# Redesigning a minibinder against a Streptomyces RICIN domain, one replacement at a time

The target is a RICIN domain-containing protein from Streptomyces, and the sequence below may be one domain of it. RICIN-type domains are best known for binding carbohydrates. The binder is a 64-residue minibinder.

Every structure and binding outcome here was computed; none was measured in a lab.

Target sequence: MPKLTAHRSRPNTVDMVPVEIPDEAVISLASHPSLVFDMAGASKEAGAGVILWNLHRQANQRWRIRPTTNSPGCETFHLVNVHSGLCLALYDDDRTAPITQTPVEDGNHQQWWMLDMVEGGFAIRHARLLTNIAPEEVTAGKPLRGVHGREKAAWAFTAA

Starting binder sequence: MIFEIPDPSPENENELFVEVAAFDDKYRLLGFRSTLIPMGGASPEQIKEAVDQFVKDFKEMMAQ

Co-folded model of the target and the binder:
Amino acid sequence: MPKLTAHRSRPNTVDMVPVEIPDEAVISLASHPSLVFDMAGASKEAGAGVILWNLHRQANQRWRIRPTTNSPGCETFHLVNVHSGLCLALYDDDRTAPITQTPVEDGNHQQWWMLDMVEGGFAIRHARLLTNIAPEEVTAGKPLRGVHGREKAAWAFTAA
Amino acid sequence: MIFEIPDPSPENENELFVEVAAFDDKYRLLGFRSTLIPMGGASPEQIKEAVDQFVKDFKEMMAQ
Repeated sequence: MPKLTAHRSRPNTVDMVPVEIPDEAVISLASHPSLVFDMAGASKEAGAGVILWNLHRQANQRWRIRPTTNSPGCETFHLVNVHSGLCLALYDDDRTAPITQTPVEDGNHQQWWMLDMVEGGFAIRHARLLTNIAPEEVTAGKPLRGVHGREKAAWAFTAA
Repeated sequence: MIFEIPDPSPENENELFVEVAAFDDKYRLLGFRSTLIPMGGASPEQIKEAVDQFVKDFKEMMAQ
């Protein structure tokens, strides 16, 4: 079971907190636990978008959480879809930019995510763009986006 | 040290959200700060100055 490092912000510092995250997980919205990360249409295509969907635990809703090779303290990770073998990437911090799956590529910081400790769970933050993953709307079928802002969606990782 | 300084983004009608991070050459997080900058009654130049000062203060803190 991989041990990740999450970030906990304090007024004058950022604490690095070891956390235990399942190496394969369903990723649920903490405020609505029946809504999860879902690779839309169970696509195996690069460029397909990730959505919020009703929990069913099939392979397109399961994610392998893999620390990146640049991250000796397990601070950054890939989110690899079990169905497609592709990982989530984000290329732009505009709120309409899609989070899409793409082949894993070592050193490609567009595919790097990190955890912030937040009330109710973890925010999932893009390591370069600093956006956090949030649903466009809290409704099944709506895309997940990278969003800037003080309020961060909280996610829970449940062993699949 | 690598600084990531996204463009400021609207938080709401009256506030601008600014965030900054510093990383080492292996992209491990060394520091992170965010703030809200009021826009009401401020010129674009005044807003830019407030953002620039926030970034400058962060970079100085990280250089210590």

In the starting model, the binder's acidic residues faced a basic patch on the target. Binder Glu4 paired with target Arg128, binder Glu19 with target Arg125, and binder Glu11 hydrogen-bonded to the backbone of target Arg150. Between them, binder Pro6, Ala21 and Phe23 covered target Leu130, while Phe17 lay against target His148, Gly149 and Arg150. The binder loop holding Tyr27, Arg28 and Leu29 reached target Trp112, Glu75, His7 and Val14.

Each candidate below was built on the reference, meaning the best design so far, and took its place only if predicted to be better.

## Glutamate in place of Lys26, tyrosine in place of Leu36

Lys26, in a binder loop, made only slight contact with target Asn70. Leu36, on the binder's fourth strand, lay against target Arg150. The candidate scored far below the reference in the predictions. The model offered no reliable placement, so there are no new contacts to read. One replacement reversed a charge and the other added a larger, more polar ring; either could have contributed.

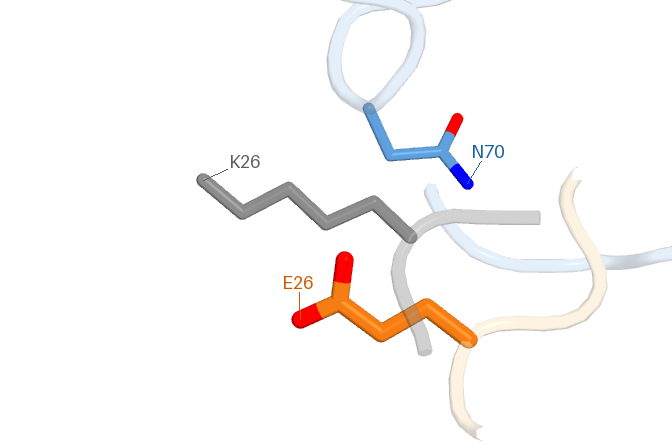
Glutamate in place of binder Lys26, with target Asn70. These views use one predicted model apiece and draw its polar contacts as dashes; the text goes by what most predictions agree on, which may be fewer bonds.

## Aspartate in place of Arg28, tryptophan in place of Leu29

These neighbors share a binder loop. Arg28 lay along target Glu75, and Leu29 touched target His7 and Val14. Together the replacements were predicted to bind far worse, again without a dependable pose. Aspartate probably suits this spot poorly, since it puts a negative charge near Glu75, but the bulky tryptophan may share the blame.

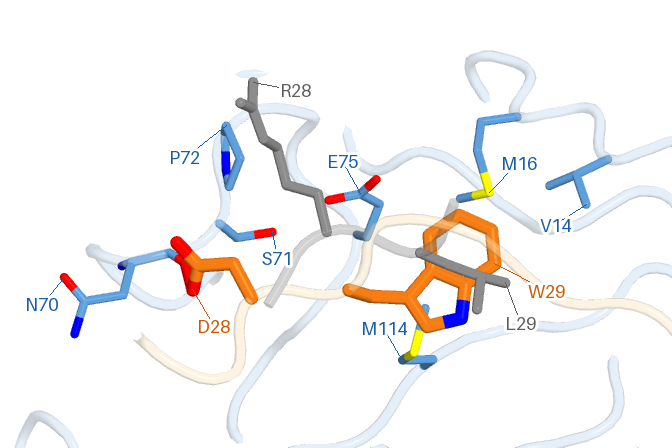
Aspartate in place of binder Arg28 and tryptophan in place of Leu29, near target residues including Val14, Pro72 and Glu75.

## Tyrosine in place of Glu11

Glu11, on the second strand, used its side chain to hydrogen-bond to the backbone of target Arg150. This single replacement was expected to hurt binding badly, and the binder could not be placed with confidence. Tyrosine is bulkier and lacks the negative charge that suits a site beside an arginine, which is a plausible reason.

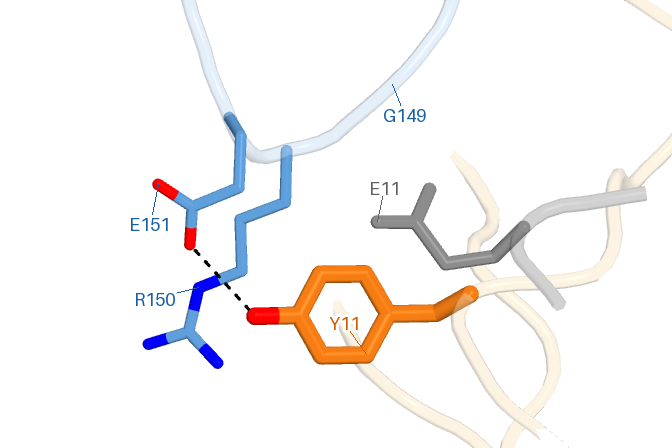
Tyrosine in place of binder Glu11, with target Gly149, Arg150 and Glu151.

## Lysine in place of Glu11, leucine in place of Ala21

Glu11 still held the backbone of target Arg150 in the reference, and Ala21, on the third strand, sat against target Leu130. The predicted effect was strongly negative, and the modelled position was too uncertain to interpret. Lysine would bring a positive charge toward Arg150, a likely source of repulsion. Whether the larger leucine also did harm can't be separated out.

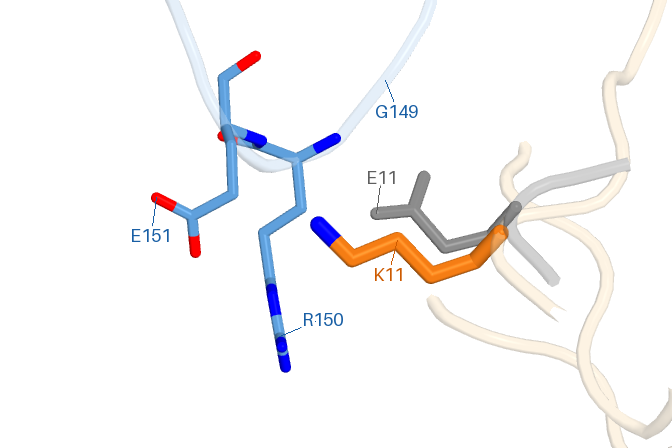
Lysine in place of binder Glu11, laid onto the earlier design's pose, with target Gly149, Arg150 and Glu151.

## Glutamate in place of Lys26, histidine in place of Arg28

Lys26 grazed target Asn70, and Arg28 lay along target Glu75. This candidate, too, was predicted to bind far worse, with no trustworthy arrangement at the interface. Between them, the replacements removed positive charge from a loop near an acidic target residue, which may have weakened the attraction there. Neither was tested alone.

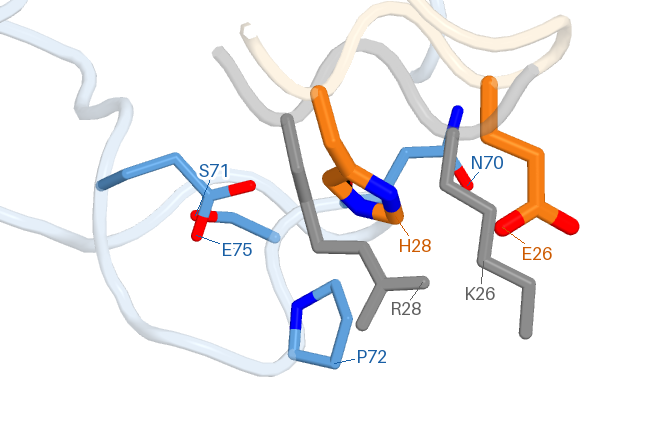
Glutamate in place of binder Lys26 and histidine in place of Arg28, with target Asn70, Ser71, Pro72 and Glu75.

## Serine in place of Pro6, aspartate in place of Phe17

Pro6, in a loop, covered target Leu130 and His148. Phe17, on the third strand, spread over target His148, Gly149 and Arg150. The pair scored far below the reference in the predictions, and the model settled on no firm position. Two nonpolar side chains had given way to small polar ones, so a loss of greasy contact is the likely problem, though its split between the two sites is unknown.

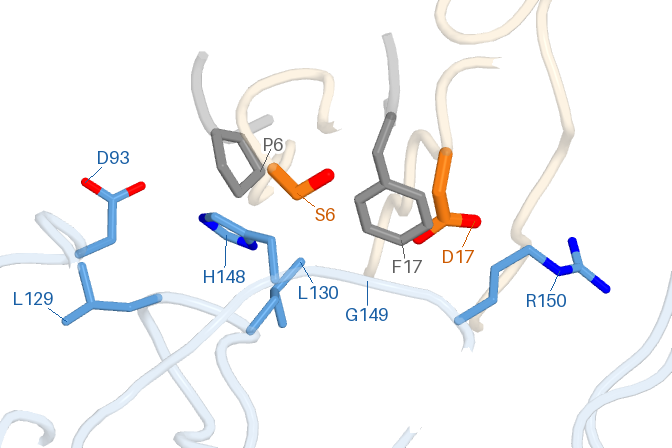
Serine in place of binder Pro6 and aspartate in place of Phe17, near target residues including Leu130, His148 and Arg150.

## Histidine in place of Glu19

Glu19, on the third strand, formed a salt bridge with target Arg125 and also touched target Leu130. Replacing it alone was expected to hurt binding severely. Here the model did show a pose, but a shifted one: His19 touched target Leu130 and His148, the bridge to Arg125 was gone, and binder Glu4 and Tyr27 each lost a contact. Histidine is a poor substitute for a full negative charge facing an arginine, which probably explains much of the drop.

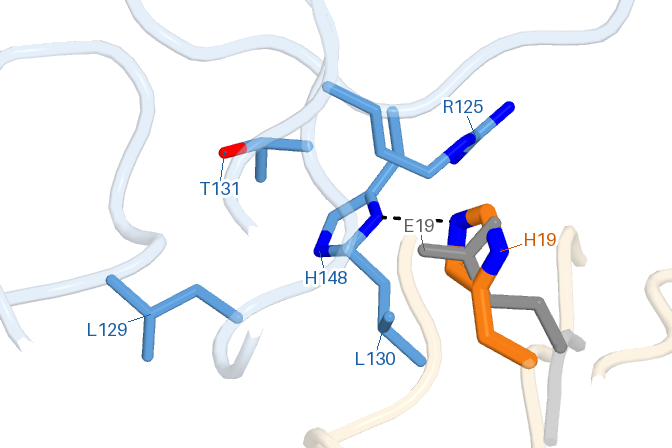
Histidine in place of binder Glu19, with target Arg125, Leu130 and His148.

## Isoleucine in place of Phe23, methionine in place of Lys26

Phe23, on the third strand, filled the space against target Met114 and Leu130; Lys26 had its slight contact with target Asn70. The candidate was predicted to bind far worse, and its placement could not be relied on. Isoleucine is nonpolar but smaller and not aromatic, so it may cover less of this surface. The methionine's part remains open.

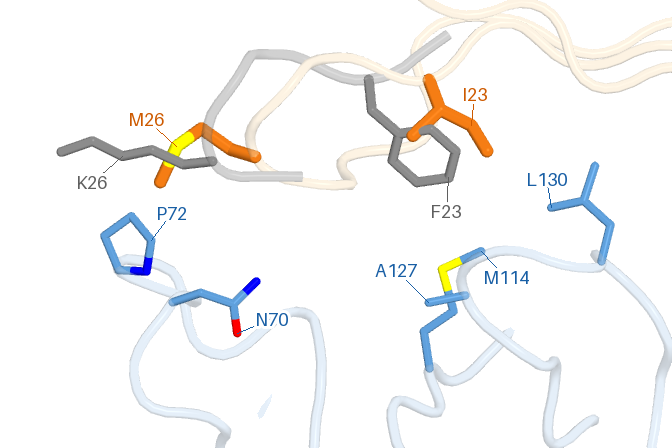
Isoleucine in place of binder Phe23 and methionine in place of Lys26, with target Asn70, Met114 and Leu130 among the residues drawn.

## Proline in place of Met1, tyrosine in place of Phe32

Met1 had no steady contact with the target. Phe32, on the fourth strand, lay against target Arg125. This candidate scored above the reference in the predictions and became the new reference. Tyr32 kept the contact with Arg125, while binder Ser9 and Tyr27 each lost one elsewhere. Tyrosine keeps the aromatic ring and adds a polar hydroxyl, which may suit a site beside an arginine. The listed contacts do not explain the gain, however, and the proline could have contributed to it.

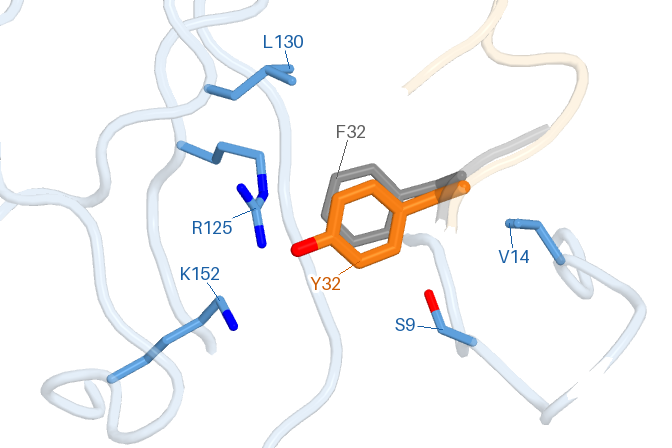
Tyrosine in place of binder Phe32, with target Val14, Arg125 and Leu130 among the residues drawn.

## Tyrosine in place of Glu11, on the new reference

The same replacement was now tried in the updated background, where Glu11 touched target Gly149 and Arg150 and still hydrogen-bonded to the backbone of Arg150. The predicted effect was again strongly negative. This time a pose was visible: Tyr11 touched target Arg150 and hydrogen-bonded to target Glu151, while binder Phe17, Glu19 and Tyr32 each lost a contact. One new hydrogen bond apparently did not make up for the missing acid and the disturbed neighbors.

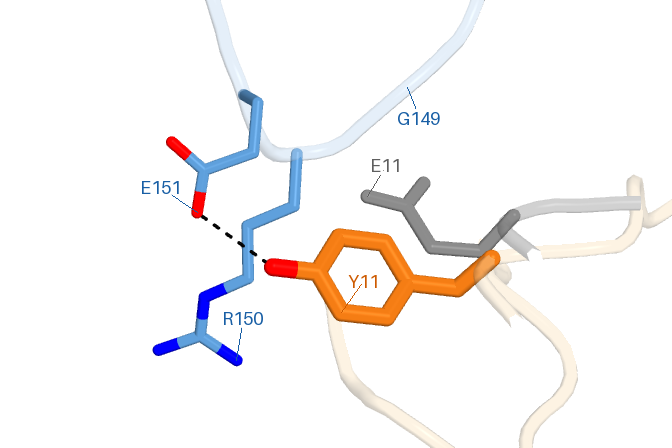
Tyrosine in place of binder Glu11 in the updated design, with target Gly149, Arg150 and Glu151.

## Histidine in place of Ser9, glutamate in place of Tyr27

Ser9, on the second strand, scarcely met target His148. Tyr27, in a loop, lay against target Trp112 and Arg128. The candidate was predicted to bind worse, though not drastically so. In a shifted pose, Glu27 gained a salt bridge with target Arg128 and a contact with target His109, and His9 reached target Gly149. What Glu27 gave up was the contact with Trp112, where an aromatic ring is a natural partner, and that may have outweighed the new bridge.

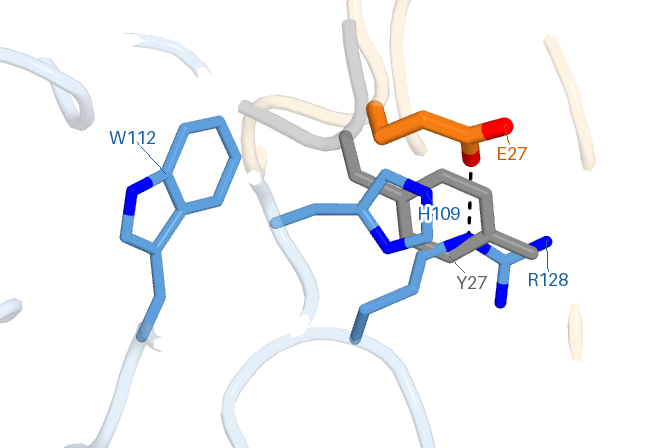
Glutamate in place of binder Tyr27, with the old binder laid onto the new pose and target His109, Trp112 and Arg128 drawn.

## Tyrosine in place of Glu19

In this reference, Glu19 bridged to target Arg125, touched target Leu130 and hydrogen-bonded to target His148. Tyrosine there was expected to hurt binding badly, and no confident position emerged. As with histidine earlier, the replacement lacks the acid's full negative charge, so losing the partner for Arg125 is the likeliest cause.

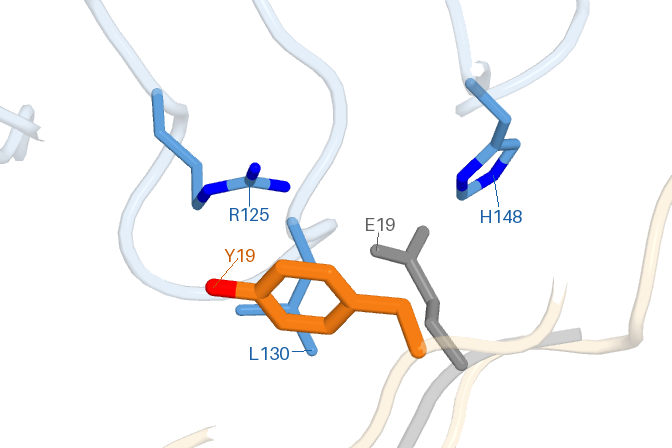
Tyrosine in place of binder Glu19, with target Arg125, Leu130 and His148.

## Leucine in place of Ser9, leucine in place of Phe23

Ser9 still had little contact with target His148, and Phe23 covered target Leu130. This double replacement scored far below the reference in the predictions. Leu9 did settle against His148, but Leu23 lost Leu130 and only brushed target Ala127 and Arg128. Leucine has less surface than phenylalanine, which fits the poorer coverage. Binder Glu4 and Phe17 lost contacts as well, so the drop can't be pinned on one site.

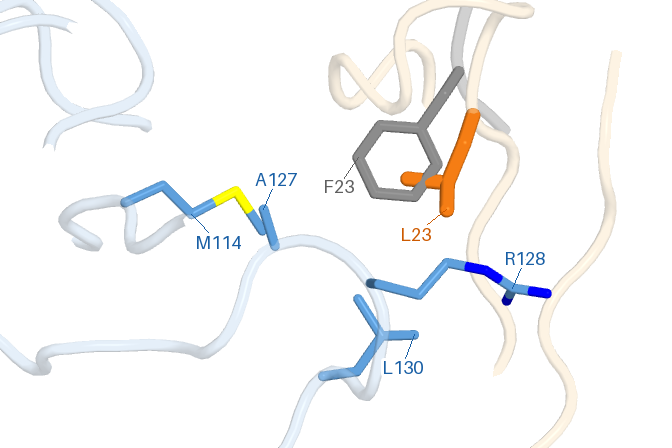
Leucine in place of binder Phe23, with target Met114, Ala127, Arg128 and Leu130.

## Aspartate in place of Glu4, aspartate in place of Glu19

Glu4, on the first strand, bridged to target Arg128. Glu19 bridged to target Arg125, with further contacts to target Leu130 and His148. Shortening both acids was predicted to make binding far worse. Asp4 kept its salt bridge, whereas Asp19 kept only the contact with Leu130. The charge was unchanged at both sites, so the shorter reach of Asp19 is the more likely weakness, though the two were not tested apart.

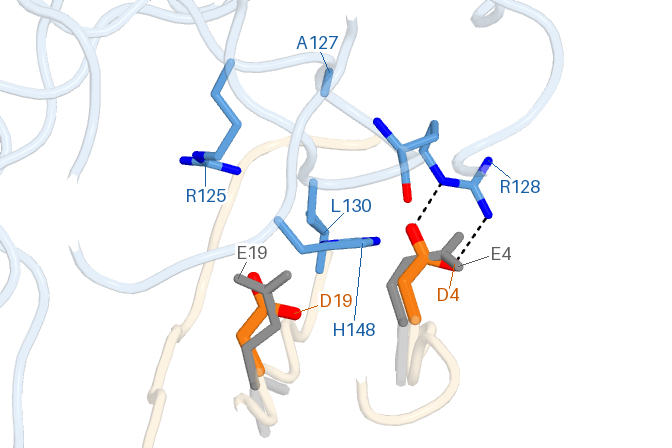
Aspartate in place of binder Glu4 and Glu19, with target Arg125, Arg128, Leu130 and His148 among the residues drawn.

## Aspartate in place of Glu11

Glu11 touched target Gly149 and Arg150 and hydrogen-bonded to the latter's backbone. With aspartate there, the candidate was expected to bind worse, a milder loss than tyrosine gave at this site. Asp11 formed a salt bridge with the Arg150 side chain but lost the backbone hydrogen bond and the contact with Gly149. Keeping the charge may have limited the damage, while the shorter side chain reached less of the surface.

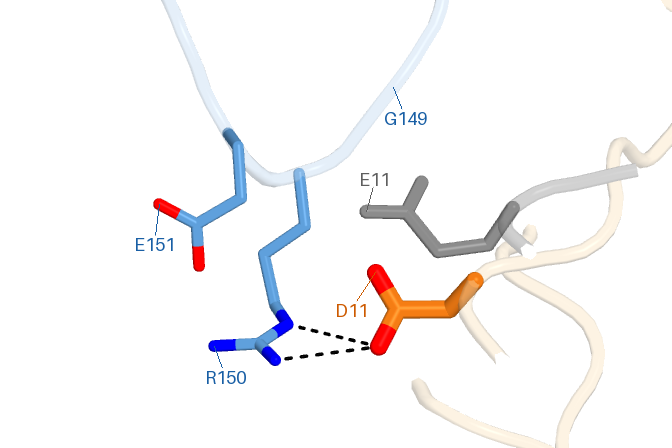
Aspartate in place of binder Glu11, with target Gly149, Arg150 and Glu151.

## Tryptophan in place of Glu4, tyrosine in place of Leu36

Glu4 held its salt bridge with target Arg128, and Leu36 lay against target Arg150. The predicted effect of replacing both was strongly negative, with no usable pose. Tryptophan is large and uncharged and cannot form that salt bridge, which is a reasonable suspect. Tyrosine at position 36 had now appeared in two poor candidates, but never alone.

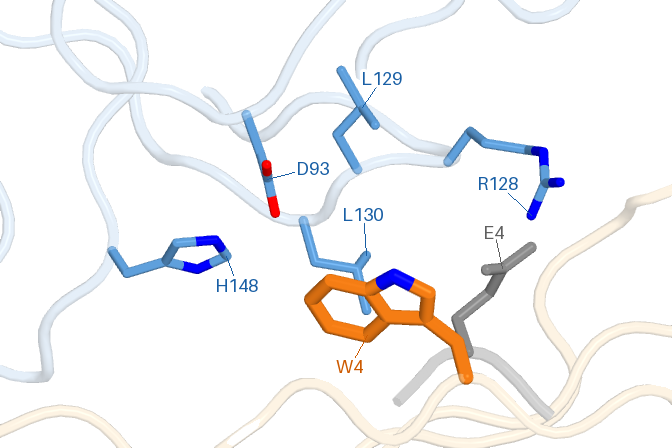
Tryptophan in place of binder Glu4, with target Arg128, Leu130 and His148 among the residues drawn.

## Valine in place of Pro6

Pro6 covered target Leu130 and His148. This single replacement was predicted to bind far better, and the candidate became the reference. Val6 touched the same two target residues, but the pose shifted around it: binder Glu11 exchanged its backbone hydrogen bond for a salt bridge with target Arg150, Phe23 gained target Arg128 and Arg28 gained target Asn70. Some contacts of Glu4 and Phe17 were lost. Valine stays nonpolar without proline's rigid ring, which may have allowed the shift, but the contacts alone do not account for so large a gain.

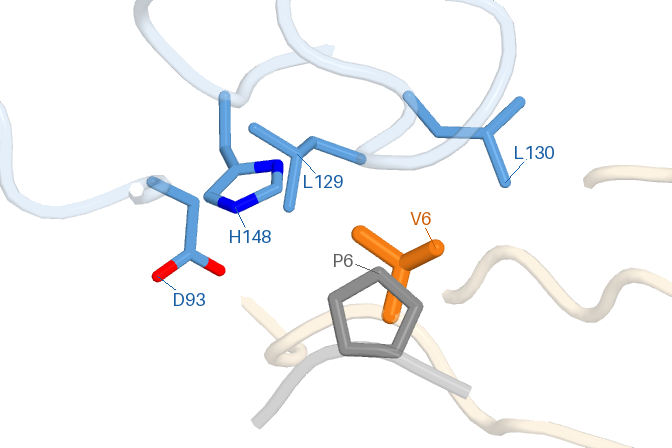
Valine in place of binder Pro6, with target Leu130 and His148 among the residues drawn.

## Glutamine in place of Phe17, tyrosine in place of Phe23

Phe17 now lay against target Gly149 and Arg150, and Phe23 against target Arg128 and Leu130. The candidate was predicted to bind far worse than the reference, and its position could not be trusted. Both replacements made a nonpolar surface more polar, which probably suits Leu130 poorly. How much each contributed is unresolved.

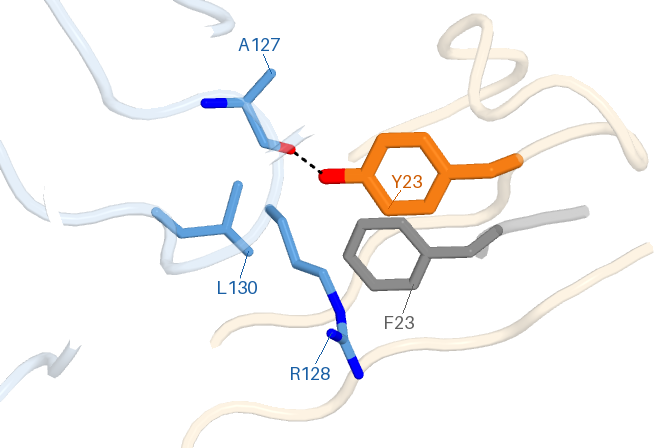
Tyrosine in place of binder Phe23, with target Ala127, Arg128 and Leu130.

## The final design

The best design overall was the one with valine at position 6, which also carried Pro1 and Tyr32. It was predicted to bind far better than the starting design.

Final binder sequence: PIFEIVDPSPENENELFVEVAAFDDKYRLLGYRSTLIPMGGASPEQIKEAVDQFVKDFKEMMAQ

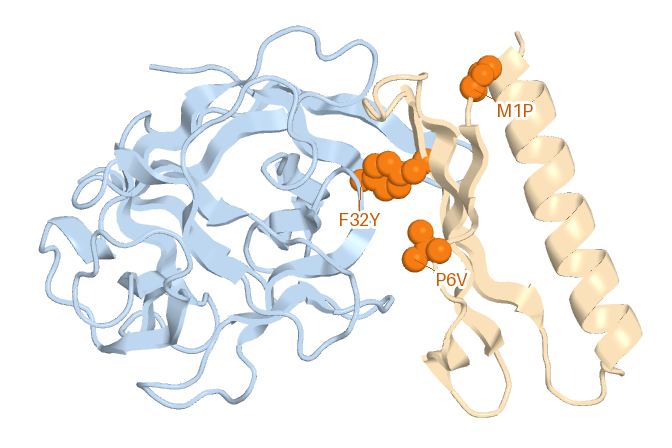
The whole final complex, target in pale blue and binder in pale orange, with the side chains that differ from the start as orange spheres.

## What this target wants from a binder

The predictions favored acids facing the target's arginines. In the final model, binder Glu4, Glu19 and Glu11 paired with target Arg128, Arg125 and Arg150. Length seemed to matter as well as charge. Aspartate alone at position 11 was worse, and at position 19 it lost its bridge, though in a paired test. Uncharged or weakly charged rings at 11 and 19 did badly even as single replacements.

Around target Leu130 and His148, the predictions favored nonpolar side chains. Valine at position 6 had the clearest support, having been tested alone. Phenylalanine at 17 and 23 outlasted every alternative, but each of those came with a second replacement, so that advice is softer. Tyrosine at 32 is promising: in the final model it touched target His7, Cys74, Met114 and Leu130 and hydrogen-bonded to target Asp116. Its benefit was never separated from that of Pro1.

In the binder's loop, Tyr27 and Arg28 are best kept, with the same caution about paired tests. The main things to avoid are lysine at 11, shortened acids at 11 and 19, and polar substitutes for the phenylalanines.